The binder covers a largely basic surface of its target, a nitroreductase domain-containing protein from Aspergillaceae. One target helix supplies Leu72, Arg75, Ile76, Arg80, Lys83, Thr84 and Lys87. Beside it lie a loop running from His151 to Pro154, then Ile155, the acidic Glu126, and the basic Lys171 and Arg173. Every structure and every binding outcome reported here was computed; none was measured.

Target sequence: MSGSSTLLAALAGRRSYYALRRESPIPDSKIKSILNQIVLQTPSAFNSQTTRILVLLKQEHGKLWDIVKDSLLTRIGAERYQKTAPKIDGFRAAYGTVLFYEDQTVVADHKAKFASYAEHFEAWSEQTSGMHQLIAWTALETEGFGANLQHYNPIIDDKVASTFEVPAQWKLRAQLVFGVPEGGPPPPKEKKPLEELIRVVGDDSN

The starting binder was a 74-residue minibinder. Its helix 3 lay along the target helix, with Leu49 and Val52 on Ile76, while acidic residues faced the target's arginines and lysines. Helix 4 reached the His151 loop. Each mutant was compared with the template, the best design so far.

Starting design: SSEERDELVEKMEEIFKKYKAGELSIDEMAEQLKELFEEFGSNEDNIALFIVSANEFDLDSSEIYYELKKRGLI

Computed backbone of the complex, before any changes:
């Protein structure tokens, strides 16, 4: 058994689950412990640590999805909202949501401090956010959750910030919805052939 | 206007329908959506219409979101 095999199995098992119950296979303290470790250990350019996480569980998660509902109702009206209501109700029915933010003050400070790299810090901020999203998703699913990734930003950002007292400089990037899945894993997705994705140069040609 | 919003939704739905039918690649769909947003604007109301319309077609919003972000639309 190679040293990477546990990690690669967790990665292979990570899928998008949409039918989720408001249940948790682990204590809330364990959810917090997992996410604490992720936010401390996930790398960022220049160790800038630009990522911020807000975790909403149970009733607080429900408030989030009420905000999403109300924002959509306001912007598109009840008739158009009704077409997406089953999806919003489904997200609301889950156990919790992890909200991923990037602290724009830290980004700006690093751009100023490392001027010759200034043009890269926005991209690097997005890259570390993606790293946090992937590992959090994977870690939660190894505990028996299912999860899915949503992007209702930017239309919810102001109301979420006022409701949960999110600092103004935090830019919302994604919402990871999680709960206990109703069924087994979804069908495999078709993938491109490996030769289109990776080339190895300098191997032993064995 | 209400007429403009209806027109935007109809055009987005045609694009999504073609994508679901395999007539467009994700890159082709993203380019057509980019052209739509250039025409109608990418304000928050139009983004909300996009999110809801994509969801109606059971499209992977993460996948579409990242393609549009790569093109500077959102």
């Amino acid at each position: 058994m190679s040293g990477s095999s546990t990690l690669l199995a967790a990665l292979a098992g990570r899928r998008s689950y949409y039918a989720l119950r408001r249940e948790s296979p682990i204590p809330d303290s364990k959810i917090k412990s997992i996410l604490n470790q992720i936010v401390l250990q996930t790398p960022s350019a220049f160790n800038s640590q630009t990522t911020r996480i807000l975790v909403l569980l149970k009733q607080e998660h429900g408030k989030l999805w009420d905000i999403v509902k109300d924002s959509l109702l306001t912007r598109i009206g009840a008739e158009r909202y009704q077409k997406t209501a089953p999806k919003i109700d489904g997200f609301r029915a889950a156990y919790g949501t992890v909200l991923f933010y990037e602290d724009q003050t830290v980004v700006a400070d690093h751009k100023a401090k490392f001027a010759s790299y200034a043009e890269h810090f926005e991209a690097w901020s997005e890259q570390t956010s993606g790293m946090h999203q992937l590992i959090a998703w994977t870690a939660l699913e190894t505990e028996g959750f299912g999860a899915n990734l949503q992007h209702y930003n930017p239309i919810i950002d102001d109301k979420v910030a006022s409701t949960f007292e999110v600092p103004a400089q935090w830019k919302l990037r994604a919402q990871l919805v999680f709960g206990v899945p109703e069924g087994g894993p979804p069908p495999p997705k078709e993938k491109k052939p490996l030769e289109e994705l990776i080339r190895v140069v300098g191997d032993d040609s064995n | 206007s209400s007429e403009e919003r209806d027109e935007l939704v109809e055009k987005m739905e045609e694009i999504f329908k073609k994508y679901k039918a395999g007539e467009l690649s994700i890159d082709e769909m993203a380019e057509q959506l980019k052209e739509l947003f250039e025409e109608f604007g990418s304000n928050e109301d139009n983004i909300a219409l996009f999110i809801v319309s994509a969801n109606e077609f059971d499209l992977d919003s993460s996948e579409i979101y990242y393609e549009l972000k790569k093109r500077g639309l959102i």

## Trial 1: D45L + L49V + Y65Q

In helix 3 of the binder, Asp45 formed a salt bridge with target Arg75, and Leu49 packed on Ile76 and Arg80. In helix 4, Tyr65 packed on His151 and hydrogen-bonded to Asn153. Predicted binding was greatly reduced, and the template was kept. The mutant's pose was too uncertain for new contacts to be read. One likely factor was that Leu45 offered Arg75 no polar partner, but the three mutations were not separated.

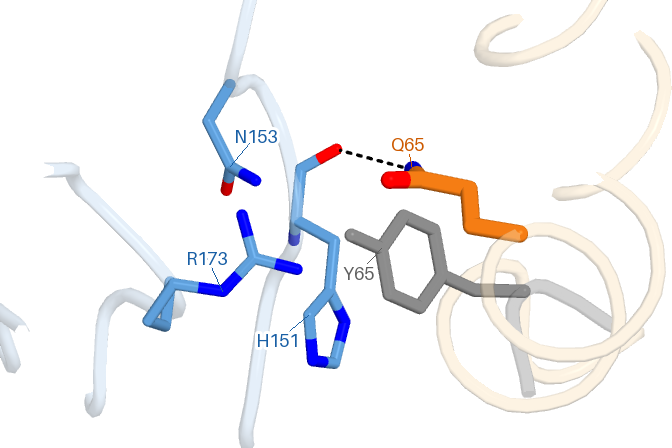
Close-up of Y65Q, with the old side chain in gray, the new one in orange and target residues His151, Asn153 and Arg173 in blue. In every panel, a dashed line is a polar contact in that particular model; the text follows the consensus of the predictions, so the two can differ.

## Trial 2: I51A + V52R + Y65H

Ile51 packed on target Tyr152, and its helix 3 neighbor Val52 packed on Ile76 and Thr84. Tyr65 again sat against His151, with a hydrogen bond to Asn153. The modelled interaction became much weaker, so the template stayed in place. No reliable placement emerged for the mutant. Putting a charged arginine where valine had met Ile76 probably contributed, although the other two mutations may also have mattered.

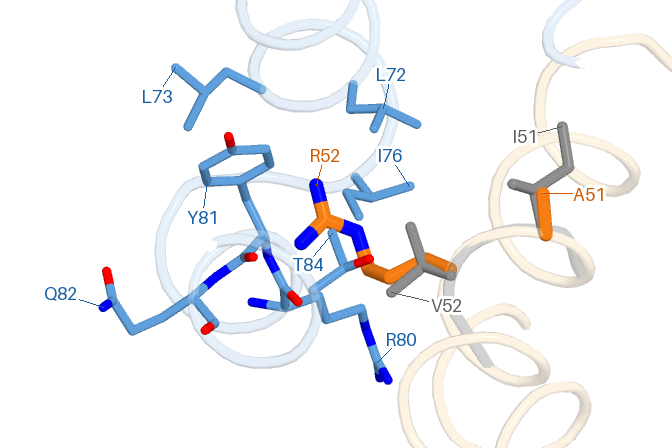
V52R and I51A, laid onto the earlier design's pose, near target residues Leu72, Ile76, Arg80 and Thr84.

## Trial 3: E56R + D60S

Glu56, in helix 3, packed on target Lys83 and formed a salt bridge with it. Asp60, in the following loop, formed a salt bridge with Lys189. Predicted binding was essentially unchanged, and the template was retained. Arg56 made only slight contact with Lys83 and Lys87, as might be expected between like charges, and Ser60 had no lasting contact. Elsewhere, Asn55 gained a backbone hydrogen bond to Lys87 and Tyr65 packed on Pro154, while Glu44 lost its packing on Ile155 and Tyr66 its packing on His151.

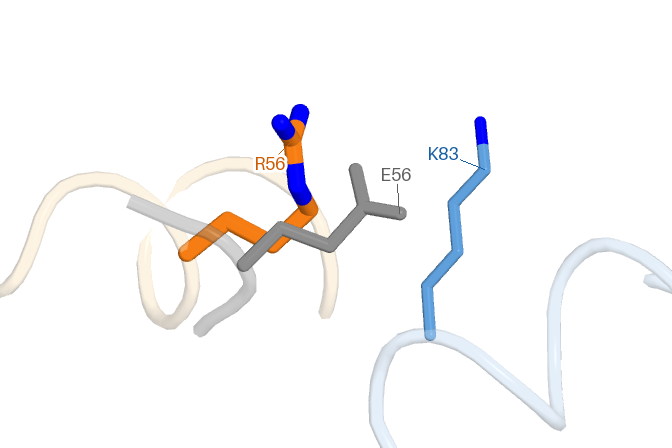
Close-up of E56R beside target Lys83.

## Trial 4: R5D + I51L + D58Y

Arg5, in helix 1, only grazed target Arg80. Ile51 packed on Tyr152, and Asp58, in the loop after helix 3, formed a salt bridge with Lys87. Predicted binding was reduced, and none of the mutations was carried forward. The modelled pose was not dependable enough to show what the new side chains touched. Loss of the negative charge facing Lys87 may have played a part.

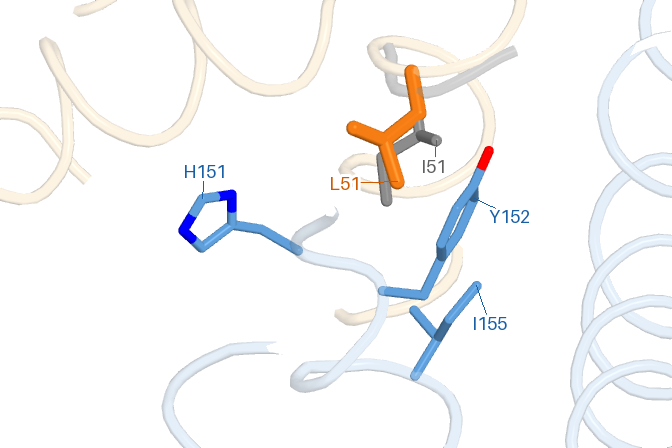
Close-up of I51L with target residues His151, Tyr152 and Ile155.

## Trial 5: R5Q + E44Q + N55H

Arg5 still made only marginal contact with target Arg80. Glu44, at the start of helix 3, packed on Arg75 and Ile155 and formed a salt bridge with Arg75. Asn55, farther along that helix, packed on Lys87 and hydrogen-bonded to Tyr152. The modelled interaction became stronger, and this mutant became the template. Gln5 hydrogen-bonded to Arg80 and to the backbone of Arg75. Gln44 kept its packing and hydrogen-bonded to Arg75 and the backbone of Pro154. His55 added packing on Tyr152 while keeping the hydrogen bond. Lys69 also packed on Arg173, whereas Glu56 lost its salt bridge with Lys83. The new polar contacts plausibly helped, but no single mutation could be credited.

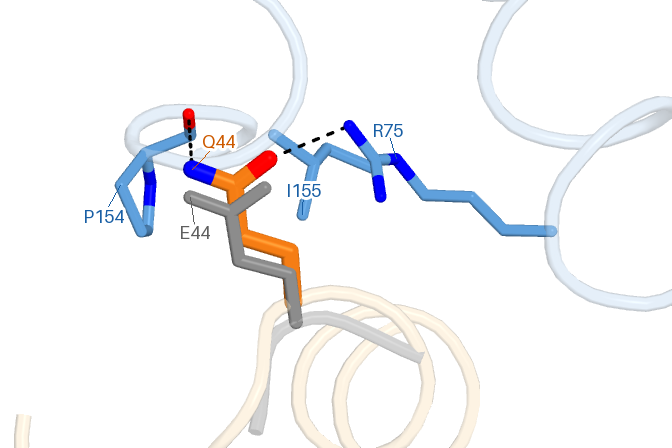
Close-up of E44Q with target residues Arg75, Pro154 and Ile155.

## Trial 6: D45E + I47M + D58M

Asp45 packed on target Arg75 and formed a salt bridge with it. Ile47, also in helix 3, packed on Pro154 and Ile155, and Asp58 paired with Lys87. Predicted binding was reduced, leaving the template as it was. Glu45 kept the packing but not the salt bridge, Met47 made only light contact with Ile155, and Met58 had no steady contact. Val52 lost packing on Ile76, Lys69 lost packing on Glu126, and Tyr65 lost its hydrogen bond to Asn153. The lost charge pairing offered a likely partial explanation.

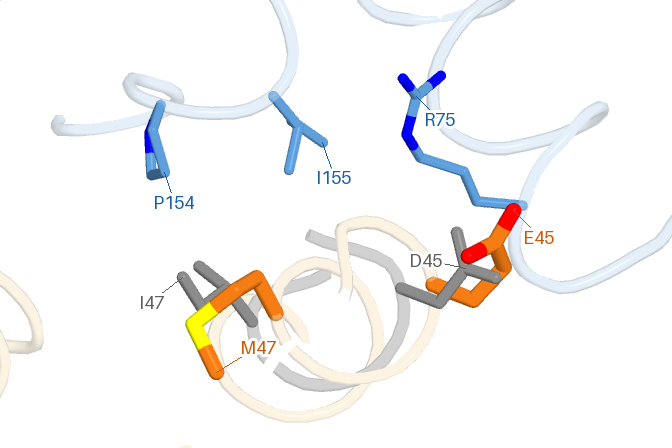
Close-up of D45E and I47M with target residues Arg75, Pro154 and Ile155.

## Trial 7: D6T + Q44M + D58E

Asp6, in helix 1, formed a salt bridge with target Arg80. Gln44 packed on Arg75 and Ile155 and hydrogen-bonded to Arg75 and the backbone of Pro154. Asp58 held its salt bridge with Lys87. Predicted binding stayed about the same, and the template did not change. Thr6 replaced the salt bridge with a hydrogen bond, Met44 packed on Arg75, Pro154 and Ile155, and Glu58 made no steady contact. Leu49 lost packing on Arg80, and Lys69 on Glu126. Met44's apolar packing may have offset its lost hydrogen bonds.

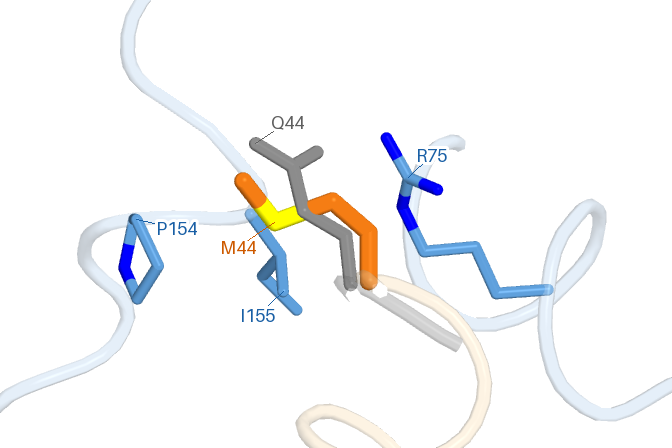
Close-up of Q44M with target residues Arg75, Pro154 and Ile155.

## Trial 8: V52L + H55F

Val52 packed on target Leu72, Ile76 and Thr84. One helical turn or so later, His55 packed on Lys87 and Tyr152 and hydrogen-bonded to Tyr152. The modelled interaction was far weaker, and the template was kept. With no trustworthy pose, the new contacts remained unknown. Phenylalanine's side chain cannot form the hydrogen bond that histidine made, which may have contributed alongside the bulkier Leu52.

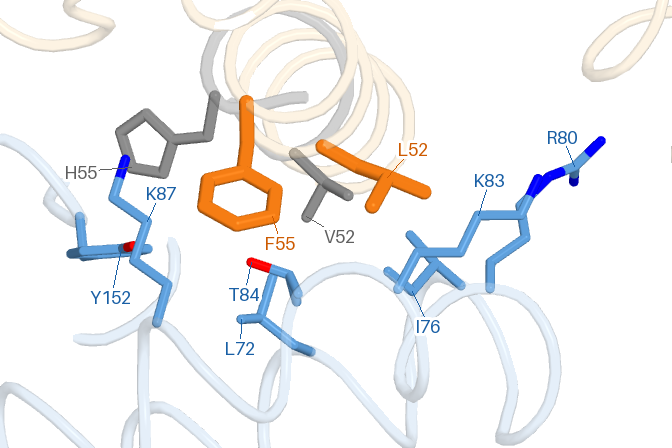
Close-up of V52L and H55F with target residues including Leu72, Ile76, Lys87 and Tyr152.

## Trial 9: Q44L + K69V

Gln44 had the packing and hydrogen bonds described above. Lys69, in helix 4, packed on target Glu126 and Arg173 and formed a salt bridge with Glu126, but also lay close to the like-charged Lys171 and Arg173. Predicted binding improved, and both mutations entered the template. Leu44 packed on Arg75, Pro154 and Ile155, while Val69 made only slight contact with Arg173. Relief of charge repulsion at position 69 may have helped, though the two effects could not be separated.

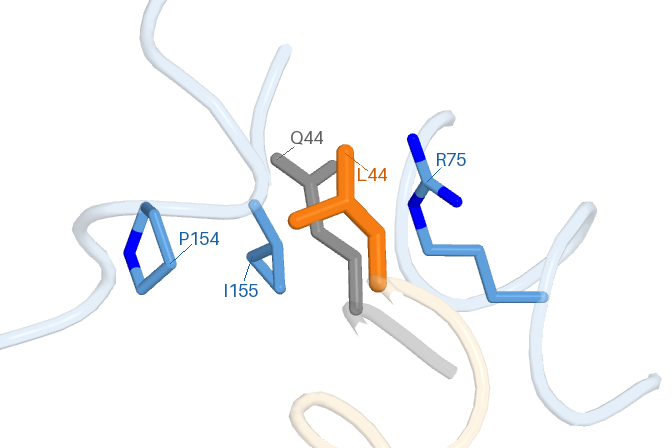
Close-up of Q44L with target residues Arg75, Pro154 and Ile155.

## Trial 10: D45N + Y65K + I74R

Asp45 packed on target Arg75 and formed a salt bridge with it, Tyr65 packed on His151 and hydrogen-bonded to Asn153, and Ile74, near the binder's C-terminus, packed on Pro154. Predicted binding was practically unchanged, so the template remained. Asn45 kept the packing and hydrogen-bonded to Arg75, Lys65 hydrogen-bonded to the backbone of Asn153, and Arg74 had no steady contact. Ser62 gained a hydrogen bond to His151. The polar replacements probably made up for part of what was lost.

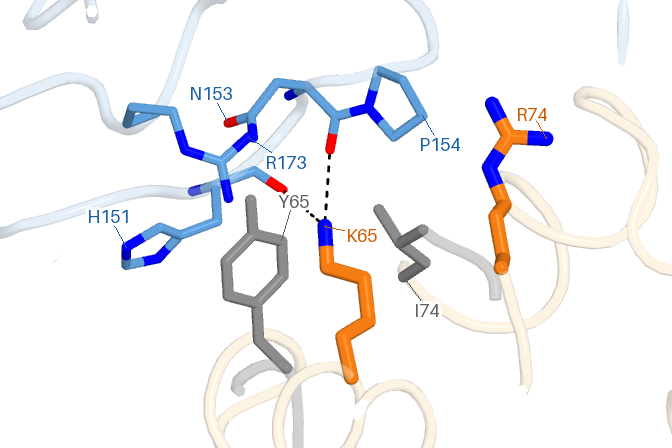
Close-up of Y65K and I74R with target residues His151, Asn153, Pro154 and Arg173.

## Trial 11: V9I + L44E + S61Q

Val9, in helix 1, touched target Arg80 lightly, and Ser61, at the start of helix 4, did the same with His151. Leu44 packed on Arg75, Pro154 and Ile155. Predicted binding was reduced, and the template was not replaced. Yet Ile9 packed on Arg80, Gln61 packed on His151, Gln5 regained a hydrogen bond to Arg80, and Glu44 formed a salt bridge with Arg75 while losing Pro154. These gains did not explain the result; a charged group beside apolar Ile155 may have been unfavorable.

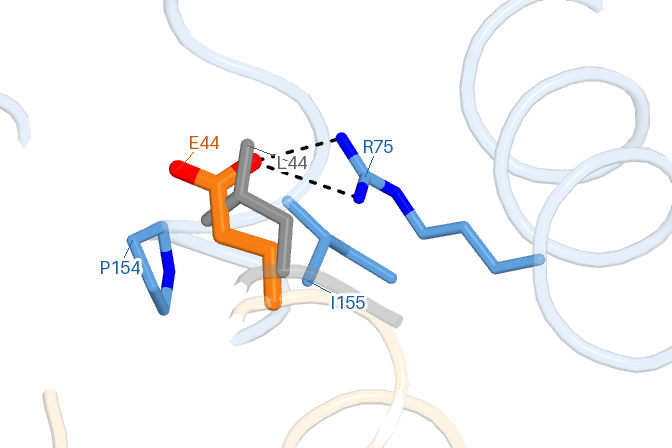
Close-up of L44E with target residues Arg75, Pro154 and Ile155.

## Trial 12: M29L + E56D + E67L

Met29, in helix 2, and Glu67, in helix 4, had no steady target contact. Glu56 packed on target Lys83. The modelled interaction became stronger, and all three mutations were carried into the template. Leu29 and Leu67 still lacked target contact, and the shorter Asp56 only brushed Lys83 and Lys87. Elsewhere, Val52 packed on Leu72, His55 gained a backbone hydrogen bond to Lys87, and Ser61 packed on Leu149, while Tyr65 lost its hydrogen bond to Asn153. The contacts did not show which mutation mattered.

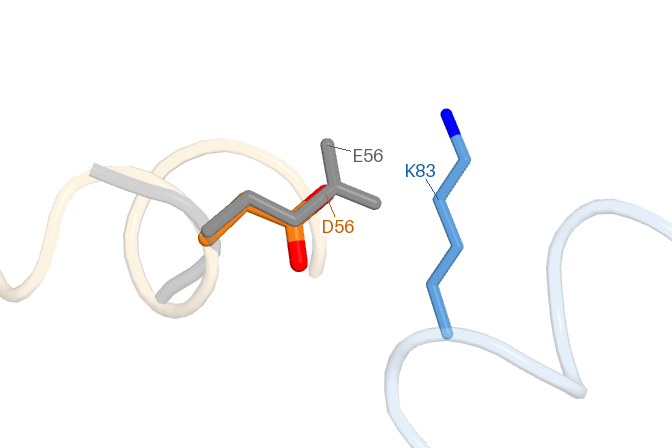
Close-up of E56D beside target Lys83.

## Trial 13: L49Q + Y65I

Leu49 packed on target Ile76, and Tyr65 packed on His151 and hydrogen-bonded to Glu126. Predicted binding was greatly reduced, and the template was kept. Gln49 still packed on Ile76 and hydrogen-bonded to Arg80 through both side chain and backbone; Ile65 kept only the packing on His151. Ser53 and Asp56 gained polar contacts with Arg80, but Asp6 lost its salt bridge there, Ser61 its backbone hydrogen bond to His151, and Ile74 its packing on Asn153. The size of the drop was not explained by these contacts, though isoleucine could not replace tyrosine's hydrogen bond.

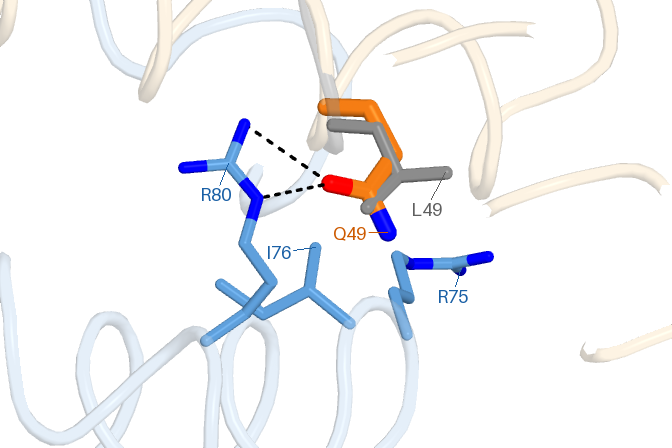
Close-up of L49Q with target residues Arg75, Ile76 and Arg80.

## Trial 14: I51W + H55Y + I64S

Ile51 packed on target Tyr152 and Ile155. His55 packed on Lys87 and Tyr152, with hydrogen bonds to both, the one to Lys87 through its backbone. Ile64, in helix 4, lightly touched His151. The modelled interaction became much weaker, and the template stood. The mutant could not be placed with confidence. Tryptophan's much greater bulk at position 51 was a plausible cause, but not an isolated one.

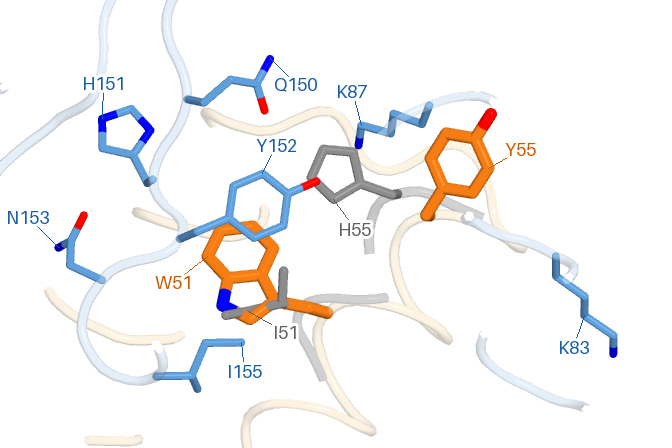
Close-up of H55Y and I51W with target residues including Lys87, His151, Tyr152 and Ile155.

## Trial 15: M12Q + S53A

Met12, in helix 1, and Ser53, in helix 3, had no steady contact with the target. Predicted binding was unchanged, and neither mutation was adopted. Gln12 and Ala53 also made no steady contact, and Ser61 lost its backbone hydrogen bond to His151. The absence of direct contact at both positions fitted the neutral result.

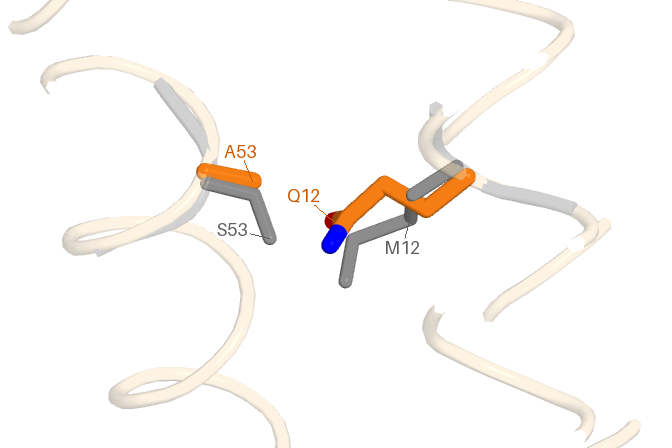
Close-up of M12Q and S53A, with no target residue close enough to be drawn.

## Final design and what the target favored

The best design was the template set by M29L + E56D + E67L, which also carried R5Q, N55H, Q44L and K69V. Its predicted binding was far better than that of the starting design.

Final design: SSEEQDELVEKMEEIFKKYKAGELSIDELAEQLKELFEEFGSNLDNIALFIVSAHDFDLDSSEIYYLLVKRGLI

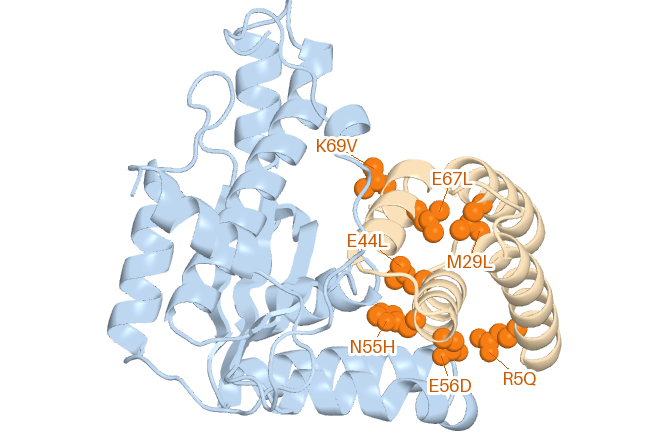
The whole final complex, with the target in pale blue, the binder in pale orange and side chains that differ from the start as orange spheres.

The predictions favored a helix 3 with a compact apolar face and polar groups at its edges. Ile47, Leu49, Ile51 and Val52 covered Ile76, Pro154, Ile155 and neighboring residues; every mutant altered there lost predicted binding, though always alongside other mutations. Keeping medium-sized aliphatic side chains was therefore the safer choice, without polar, charged or much bulkier replacements.

Position 44 favored an uncharged side chain: glutamine and leucine appeared in improved mutants, methionine in a neutral one, and a return to glutamate in a weaker one. Position 45 needed a polar partner for Arg75, with aspartate favored and asparagine tolerated. Histidine was the best-supported choice at position 55, where phenylalanine and tyrosine appeared in much weaker mutants. Tyrosine was favored at position 65, although lysine was tolerated in one combination.

On this basic surface, acidic residues such as Asp6 could pair with Arg80, but not every salt bridge was essential: position 60 tolerated serine, and position 56 tolerated several changes. Extra positive charge near Lys171 and Arg173 was best avoided. Because mutations were always tested in groups, these preferences remained inferences about positions, not proven individual effects.